The binder covers a largely helical surface of a DUF3240 domain-containing protein from Sedimenticola selenatireducens, where lysines and acidic side chains lie among a few hydrophobic ones. All effects on binding described here, and all structures, are computed rather than measured.

The target sequence: MGQYNIKVKNVKMKILTILIHSEAQQALLDKIRSLKEVNGFTFSHAEGHGTHVEDNDFLAARDKVVGHSARLRVDMLLDNLACEKVIAMLKESKGPLKGHTVFWVTATETSGHI

The starting antibody Fv, numbered sequentially along each chain: VH: EVQLQESGAELMKPGASVKISCKATGYSITDYLMEWIKQRPGHSLEWIGEISPRYGKEYYNEKVKGKVTFTADASSNTAYMQLSSLTSEDSAVYYCARGFFALDYWGQGTTLTVSS VL: DIELTQSPATLSVTPGDSVSLSCRASQSVVDFLHWYQQKSHESPRLLIKYADDSVSGIPSRFSGSGSGTDFTLSINSVETEDFGVYFCQQSFGSTKTFGGGTKLDIK

Co-folded model of the target and the binder:
């Protein structure tokens, strides 16, 4: 029988998911491609529907007219430090990413390449 | 108010090792990376590397591999840099600085002199 | 490594002049370019982050511009307290690098 491993402490990889306005795609891509800690990312197209928010001066006029917004969803598989660095970058972002970017982090049980 | 306080000046002999400390006040060192920068007299700033005190992960400039070791102690809110096998090329001022990308707070610098 | 080339190496000015300092990167750093001032016998001080973002406590006469490979730090109406060395620094990749510096001599 092999060794026991009863001291597992952490989730090794995480999924960082980001939602942005479609117009912010190039700004996000330029920044993410610069980070060597990001080995890859996946884009999906999405619709953003109502949030519990007051009038937001940054909400585009077209979004107010149609009642939802065109969004890009970005998923990245990252270790803990890489995830922290990307989040820090997003929080210090300016232009189309500022005030219009939502993110969340999902723990994974297992990840890898086949 | 954020402040980084480095240990005092060091006069060392070639071949020795030295450990420079950087004590943070006003924030937890686990919230940021700690960066280390070298400046020899008449030279520009040279990035040595960084440590994540939260995750214990370190990255070193390739030019200093095997020379430098970073550690951090969250309970004392202090980061450390150890330089080994000192030569006159290691005589410089060493700064700690905090940040992920921009370095918004810097230590006062630690002058290291390695006598020839 | 991404090399940063600063020019000129030295710039002599009279107080009241406006100046521009150049930083050129060997490859695009997008806007991951930051500027620092180092006065004699002091540690560097962050002046501008992310090419053109102001930093709290820094006089408004300091401003930055550029993206990609070409960046400029501008000082509008230089004051005697501004003398020192100015460094650009990129944080685009895992390895951070600094430029060689521009020395601003007053007078």
């Amino acid at each position: 029988m092999g060794q026991y491993n009863i001291k597992v402490k952490n989730v090794k990889m995480k999924i960082l998911t980001i939602l942005i306005h479609s117009e912010a795609q190039q700004a996000l891509l330029d920044k993410i491609r610069s980070l060597k800690e990001v080995n890859g990312f996946t884009f999906s197209h999405a619709e953003g529907h109502g949030t519990h928010v007051e009038d937001n001066d940054f909400l585009a006029a077209r979004d107010k007219v149609v009642g939802h917004s065109a969004r890009l969803r970005v998923d990245m598989l990252l270790d803990n430090l890489a995830c922290e660095k990307v989040i820090a970058m997003l929080k210090e972002s300016k232009g189309p990413l500022k005030g219009h970017t939502v993110f969340w982090v999902t723990a994974t049980e297992t990840s890898g390449h086949i | 108010e954020v402040q980084l306080q480095e240990s005092g000046a060091e006069l060392m002999k070639p071949g020795a090792s030295v450990k420079i400390s950087c004590k943070a006040t006003g924030y937890s060192i686990t919230d940021y990376l700690m960066e280390w920068i070298k400046q020899r007299p008449g030279h520009s700033l040279e990035w040595i590397g960084e440590i994540s005190p939260r995750y214990g992960k370190e990255y070193y400039n390739e030019k200093v591999k095997g020379k430098v070791t970073f550690t951090a102690d969250a309970s004392s809110n202090t980061a450390y840099m150890q330089l080994s096998s000192l030569t006159s090329e290691d005589s410089a001022v060493y700064y700690c600085a905090r940040g992920f990308f921009a370095l918004d707070y810097w230590g006062q610098g630690t002058t290291l002199t390695v006598s020839s | 490594d991404i090399e940063l080339t600063q020019s000129p190496a030295t710039l002599s000015v009279t107080p009241g002049d406006s100046v521009s300092l150049s930083c050129r990167a060997s490859q695009s750093v997008v806007d991951f370019l930051h500027w620092y001032q180092q006065k004699s016998h002091e540690s560097p001080r962050l002046l501008i982050k992310y090419a053109d973002d102001s930093v709290s406590g820094i006089p408004s006469r300091f401003s930055g511009s550029g993206s990609g490979t070409d960046f400029t730090l501008s000082i509008n109406s230089v004051e005697t307290e501004d003398f020192g060395v100015y460094f650009c620094q990129q944080s685009f990749g895992s390895t951070k690098t600094f430029g060689g510096g521009t020395k601003l001599d007053i007078k």

The first trial puts glutamate in place of light-chain Asp31, methionine in place of light-chain Phe32 and tyrosine in place of light-chain Phe92, giving a predicted poorer binder than the starting design, which remains the incumbent. The aspartate pairs with target Lys31 and Lys94, while the rings rest on target Lys31 and Met89 and on target Ser34, respectively. The variant has no reliable pose, so its contacts cannot explain the loss.

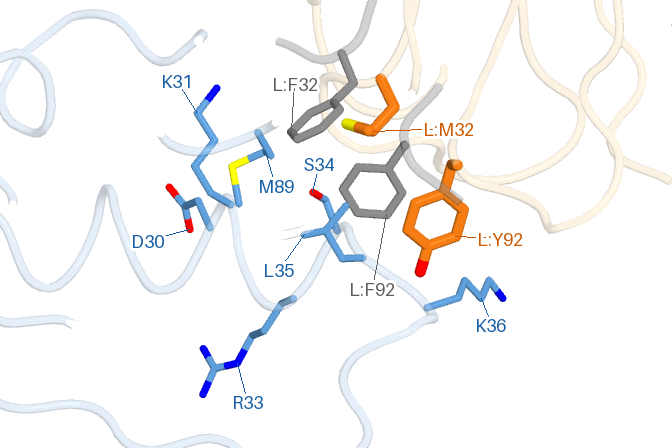
Light-chain Met32 and Tyr92 near target Lys31, Ser34 and Met89, with old side chains gray, new ones orange and target residues blue. These views use one predicted model apiece and draw its polar contacts as dashes; a bond that most other predictions lack is treated as absent in the text.

When leucine in place of light-chain Phe32 and glutamate in place of light-chain Asp52 enter the incumbent, predicted binding declines. Leucine stays hydrophobic, and glutamate keeps the charge that pairs with target Lys94. Shape or reach may therefore matter, though no dependable pose shows how.

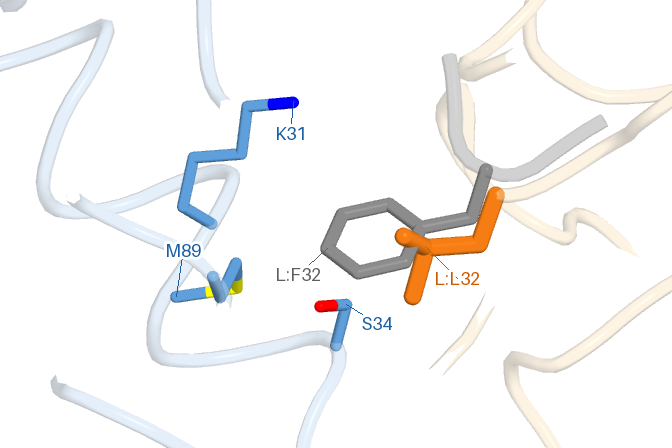
Light-chain Leu32 with target Lys31, Ser34 and Met89.

Introduced together, glycine in place of heavy-chain Tyr55, histidine in place of light-chain Phe32 and phenylalanine in place of light-chain Asp53 severely impair computed binding. They remove a ring lying against target Asn80, Leu81 and Glu84 and an acid paired with target Lys94. Either loss could contribute, but the variant cannot be placed with confidence.

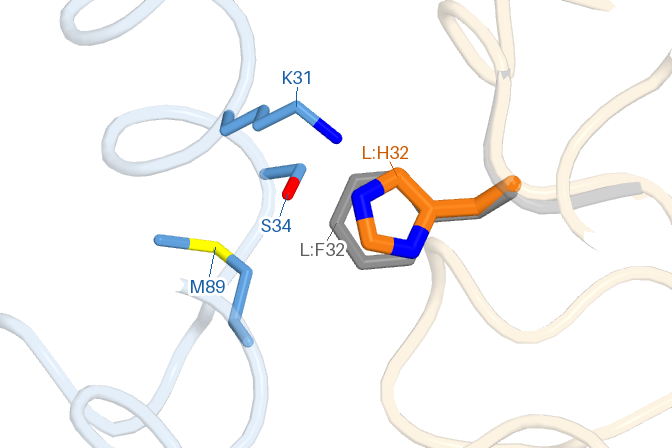
Light-chain His32, overlaid on the incumbent's pose, with target Lys31, Ser34 and Met89.

Judged against the incumbent, a variant with tyrosine in place of heavy-chain Phe100 and glutamate in place of light-chain Asp53 has a looser predicted hold. The original ring contacts target Glu84, Lys85 and Ala88, and the aspartate pairs with target Lys94. Both mutations are conservative, and the uncertain pose leaves the decline unexplained.

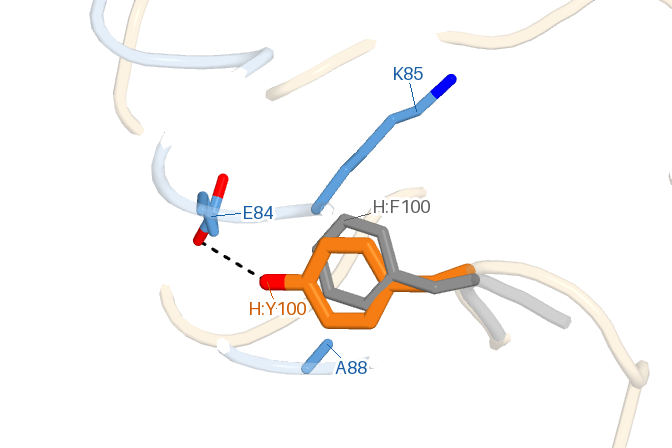
Heavy-chain Tyr100 with target Glu84, Lys85 and Ala88.

Tyrosine in place of light-chain Asp31 and isoleucine in place of light-chain Phe32 are expected to make a far poorer binder. No clear pose emerges, but tyrosine cannot supply the charge that engages both Lys31 and Lys94 on the target, a plausible cost.

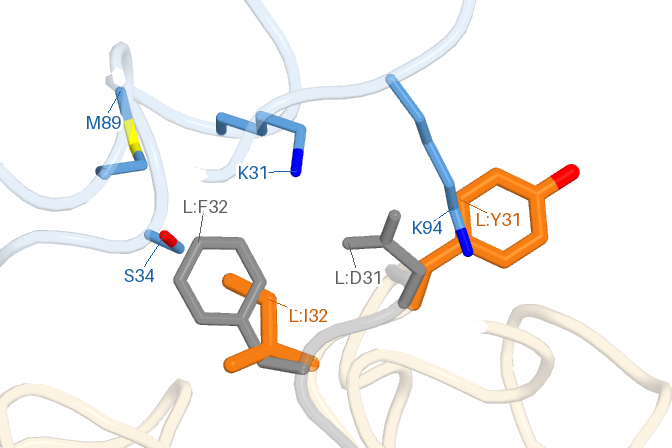
Light-chain Tyr31 and Ile32, overlaid on the incumbent's pose, with target Lys31, Met89 and Lys94.

With proline in place of heavy-chain Thr30, leucine in place of heavy-chain Phe100 and glycine in place of light-chain Asp52, modelled binding falls sharply. The threonine only grazes target Glu84, whereas the other two provide aromatic packing and a salt bridge to target Lys94. Those losses, or proline's constraint on the loop, may be responsible; the new pose is unresolved.

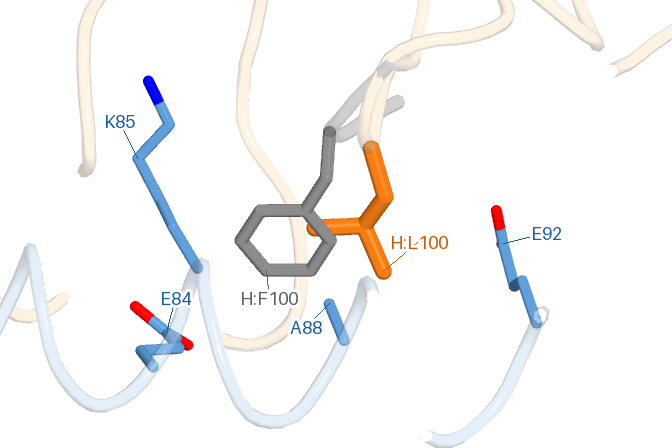
Heavy-chain Leu100, overlaid on the incumbent's pose, with target Glu84, Lys85 and Ala88.

Introducing tyrosine in place of heavy-chain Phe100, aspartate in place of light-chain Phe32 and tyrosine in place of light-chain Phe92 improves predicted binding, and this design becomes the incumbent. Both tyrosines keep the old packing and add a hydrogen bond, the heavy-chain one to target Glu84 and the light-chain one to the backbone of target Asp30. The aspartate trades packing against target Lys31 and Met89 for a salt bridge to that lysine, and light-chain Ser94 gains contact with target Lys36. Each tyrosine also appears in an earlier losing trial, which hints that the aspartate matters without isolating its effect.

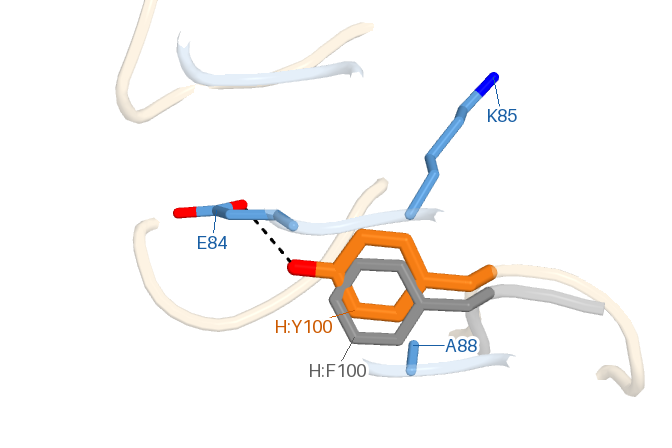
Tyrosine in place of heavy-chain Phe100, beside target Glu84, Lys85 and Ala88.

Against this incumbent, the variant with phenylalanine in place of heavy-chain Leu33 and serine in place of heavy-chain Lys57 has a firmer computed hold, and both mutations are kept. Where leucine only brushes target Leu81 and Lys85, the larger ring lies against both and against target Glu84, apparently filling space along the helix. Serine keeps contact with target Leu81 but gives up a salt bridge to target Asp79.

The pose also shifts. Heavy-chain Ser52 now hydrogen-bonds to target Glu84, which loses its salt bridge with heavy-chain Arg54. Heavy-chain Tyr59 reaches target Glu37, while heavy-chain Ser52 and Tyr55 leave target Leu81. The gain may belong to this whole rearrangement.

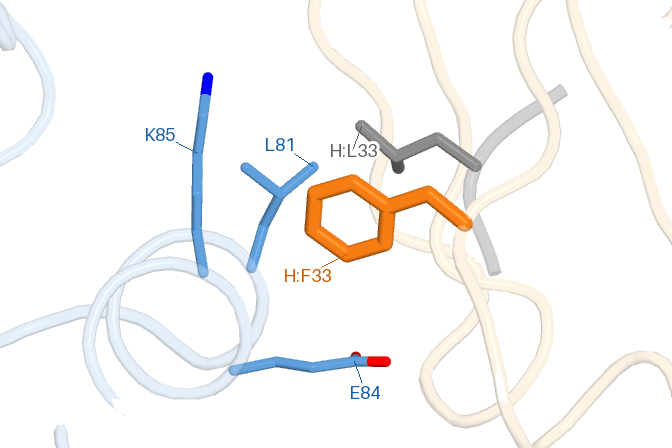
Heavy-chain Phe33 with target Leu81, Glu84 and Lys85.

Glutamine in place of heavy-chain Tyr55, tryptophan in place of heavy-chain Phe101 and tyrosine in place of light-chain Asp32 are predicted to give a much poorer binder. In a different pose, tryptophan retains target Lys85, Ala88 and Met89 and adds target Leu35 and Glu92. However, glutamine scarcely reaches target Asn80, and the new tyrosine exchanges the salt bridge to target Lys31 for a hydrogen bond to target Ser34. The extra packing seemingly cannot compensate.

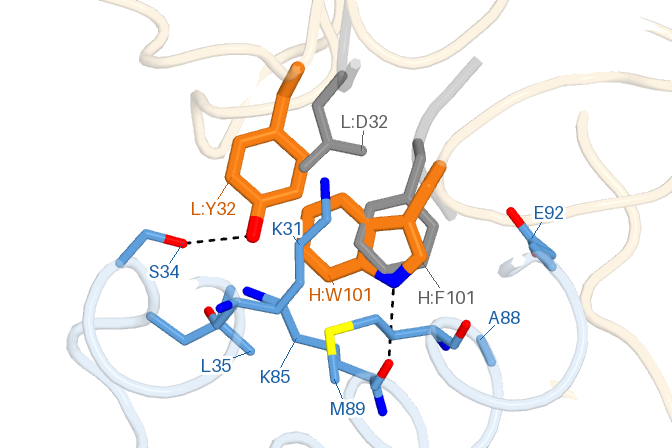
Heavy-chain Trp101 and light-chain Tyr32 with target Lys31, Ser34, Lys85, Met89 and Glu92.

When the incumbent takes aspartate in place of heavy-chain Tyr32, tryptophan in place of light-chain Asp52 and leucine in place of light-chain Tyr92, expected binding drops steeply. No trustworthy pose results. Possible costs include an acid near target Glu84, the lost salt bridge to target Lys94 and the missing hydroxyl for the backbone of target Asp30.

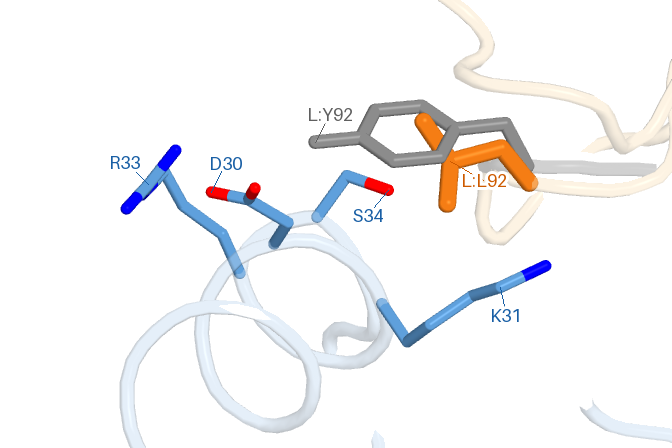
Light-chain Leu92, overlaid on the incumbent's pose, with target Asp30 and Ser34.

Together, lysine in place of heavy-chain Ala102 and glutamate in place of light-chain Asp31 leave predicted binding about the same, so the incumbent stays. Lysine forms a salt bridge to target Glu92, where alanine has no consistent contact. Glutamate keeps the bridge to target Lys31 but merely rests against target Lys94, so one gained bridge may offset one lost.

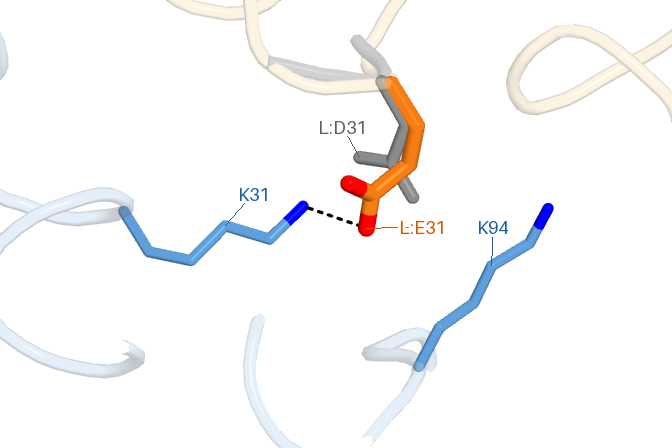
Light-chain Glu31 with target Lys31 and Lys94.

Compared with the incumbent, a variant with lysine in place of heavy-chain Glu50, valine in place of heavy-chain Phe101, glutamate in place of light-chain Tyr50 and glycine in place of light-chain Ser94 has a far looser modelled hold. Its pose is uncertain, but the old one would confront target Lys85 and Glu92 with like charges. Valine also offers less surface to target Ala88 and Met89, and glycine replaces a residue hydrogen-bonded to target Lys36 and Glu37.

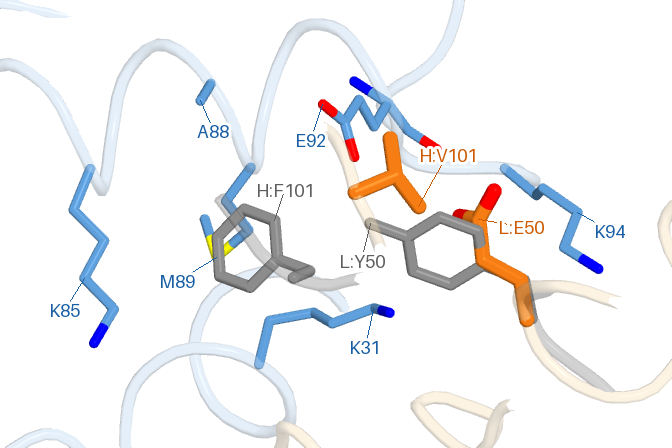
Heavy-chain Val101 and light-chain Glu50, overlaid on the incumbent's pose, with target Lys85, Met89, Glu92 and Lys94.

Glutamate in place of heavy-chain Phe33, proline in place of heavy-chain Tyr100 and methionine in place of light-chain Asp32 make a far poorer predicted binder. Removing two rings around target Glu84 and an acid paired with target Lys31 probably contributes, although the variant settles into no convincing pose.

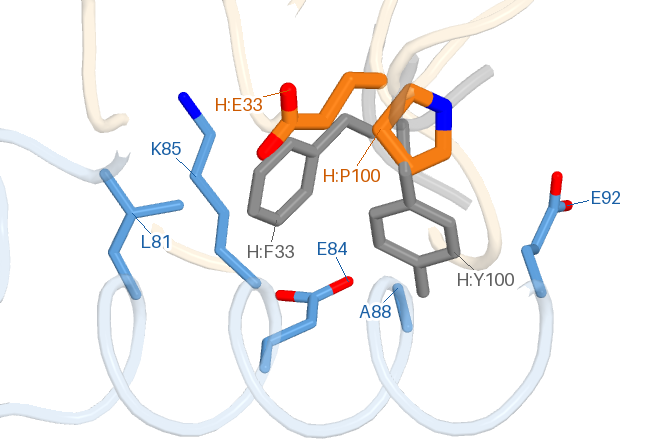
Heavy-chain Glu33 and Pro100 with target Leu81, Glu84, Lys85 and Ala88.

When asparagine in place of heavy-chain Gly56, alanine in place of heavy-chain Glu58, lysine in place of heavy-chain Ala102 and glutamate in place of light-chain Asp31 are introduced, computed binding improves, and all four are carried forward. Lysine again pairs with target Glu92, while glutamate bridges to target Lys31 but not Lys94. That pair alone is about neutral, which points to the other two mutations, perhaps in combination with it. The contacts do not explain why: before and after, heavy-chain position 56 has no lasting contact and heavy-chain position 58 only skims target Leu81.

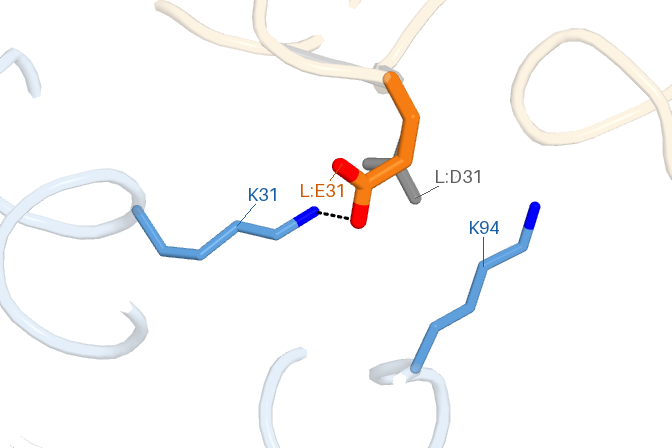
Glutamate in place of light-chain Asp31, beside target Lys31 and Lys94.

Introduced into this incumbent, arginine in place of heavy-chain Phe33, leucine in place of heavy-chain Phe101 and histidine in place of light-chain Asp32 greatly impair predicted binding. The new contacts are unknown, but losing two rings against target Lys85 and an acid facing target Lys31 is a plausible cause.

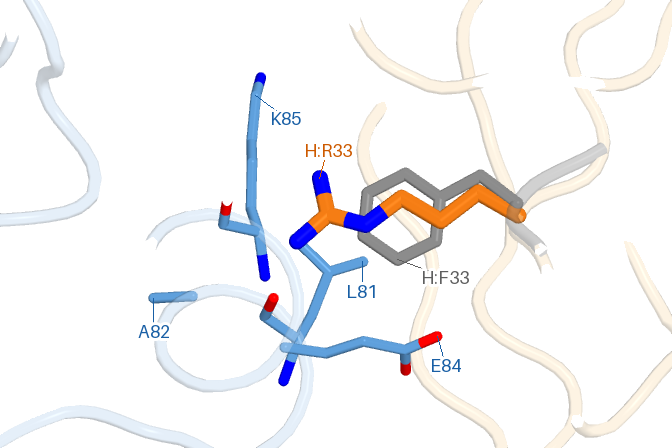
Heavy-chain Arg33, overlaid on the incumbent's pose, with target Leu81, Glu84 and Lys85.

The best design overall comes from the fourteenth trial, has a confidently modelled interface and is predicted to bind far better than the start. It carries heavy-chain Phe33, Asn56, Ser57, Ala58, Tyr100 and Lys102, with light-chain Glu31, Asp32 and Tyr92.

Its sequence: VH: EVQLQESGAELMKPGASVKISCKATGYSITDYFMEWIKQRPGHSLEWIGEISPRYNSAYYNEKVKGKVTFTADASSNTAYMQLSSLTSEDSAVYYCARGYFKLDYWGQGTTLTVSS VL: DIELTQSPATLSVTPGDSVSLSCRASQSVVEDLHWYQQKSHESPRLLIKYADDSVSGIPSRFSGSGSGTDFTLSINSVETEDFGVYFCQQSYGSTKTFGGGTKLDIK

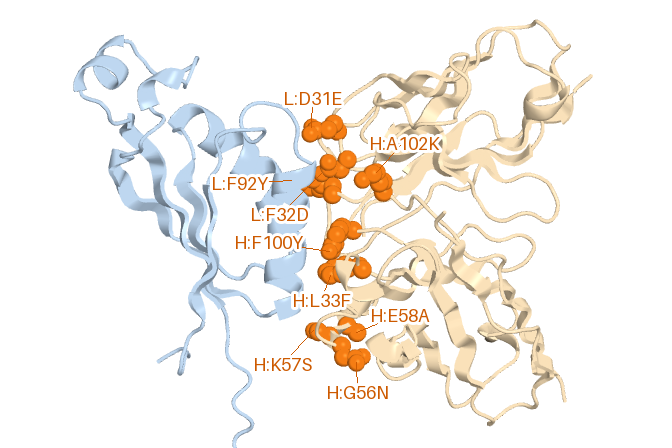
The final complex, with the target pale blue, the binder pale orange and side chains that differ from the start as orange spheres.

The predictions favor aromatic side chains along the target helix from Leu81 to Met89, supplied by heavy-chain Phe33, Tyr100 and Phe101. Around these they favor complementary charges: acids at light-chain positions 31 and 32 for target Lys31, light-chain Asp52 and Asp53 for target Lys94, and heavy-chain Glu50 for target Lys85. Target Glu92 accommodates heavy-chain Lys102 beside light-chain Tyr50. Hydrogen bonds complete the interface, from heavy-chain Ser52 and Tyr100 to target Glu84, and from light-chain Tyr92 and Ser94 to the target stretch between Asp30 and Glu37.

The predictions disfavor removing the lysine-facing acids, replacing the central rings with nonaromatic residues, or adding bulk while surrendering a salt bridge. Because every trial combines mutations, these preferences are better supported as a pattern than at any single position.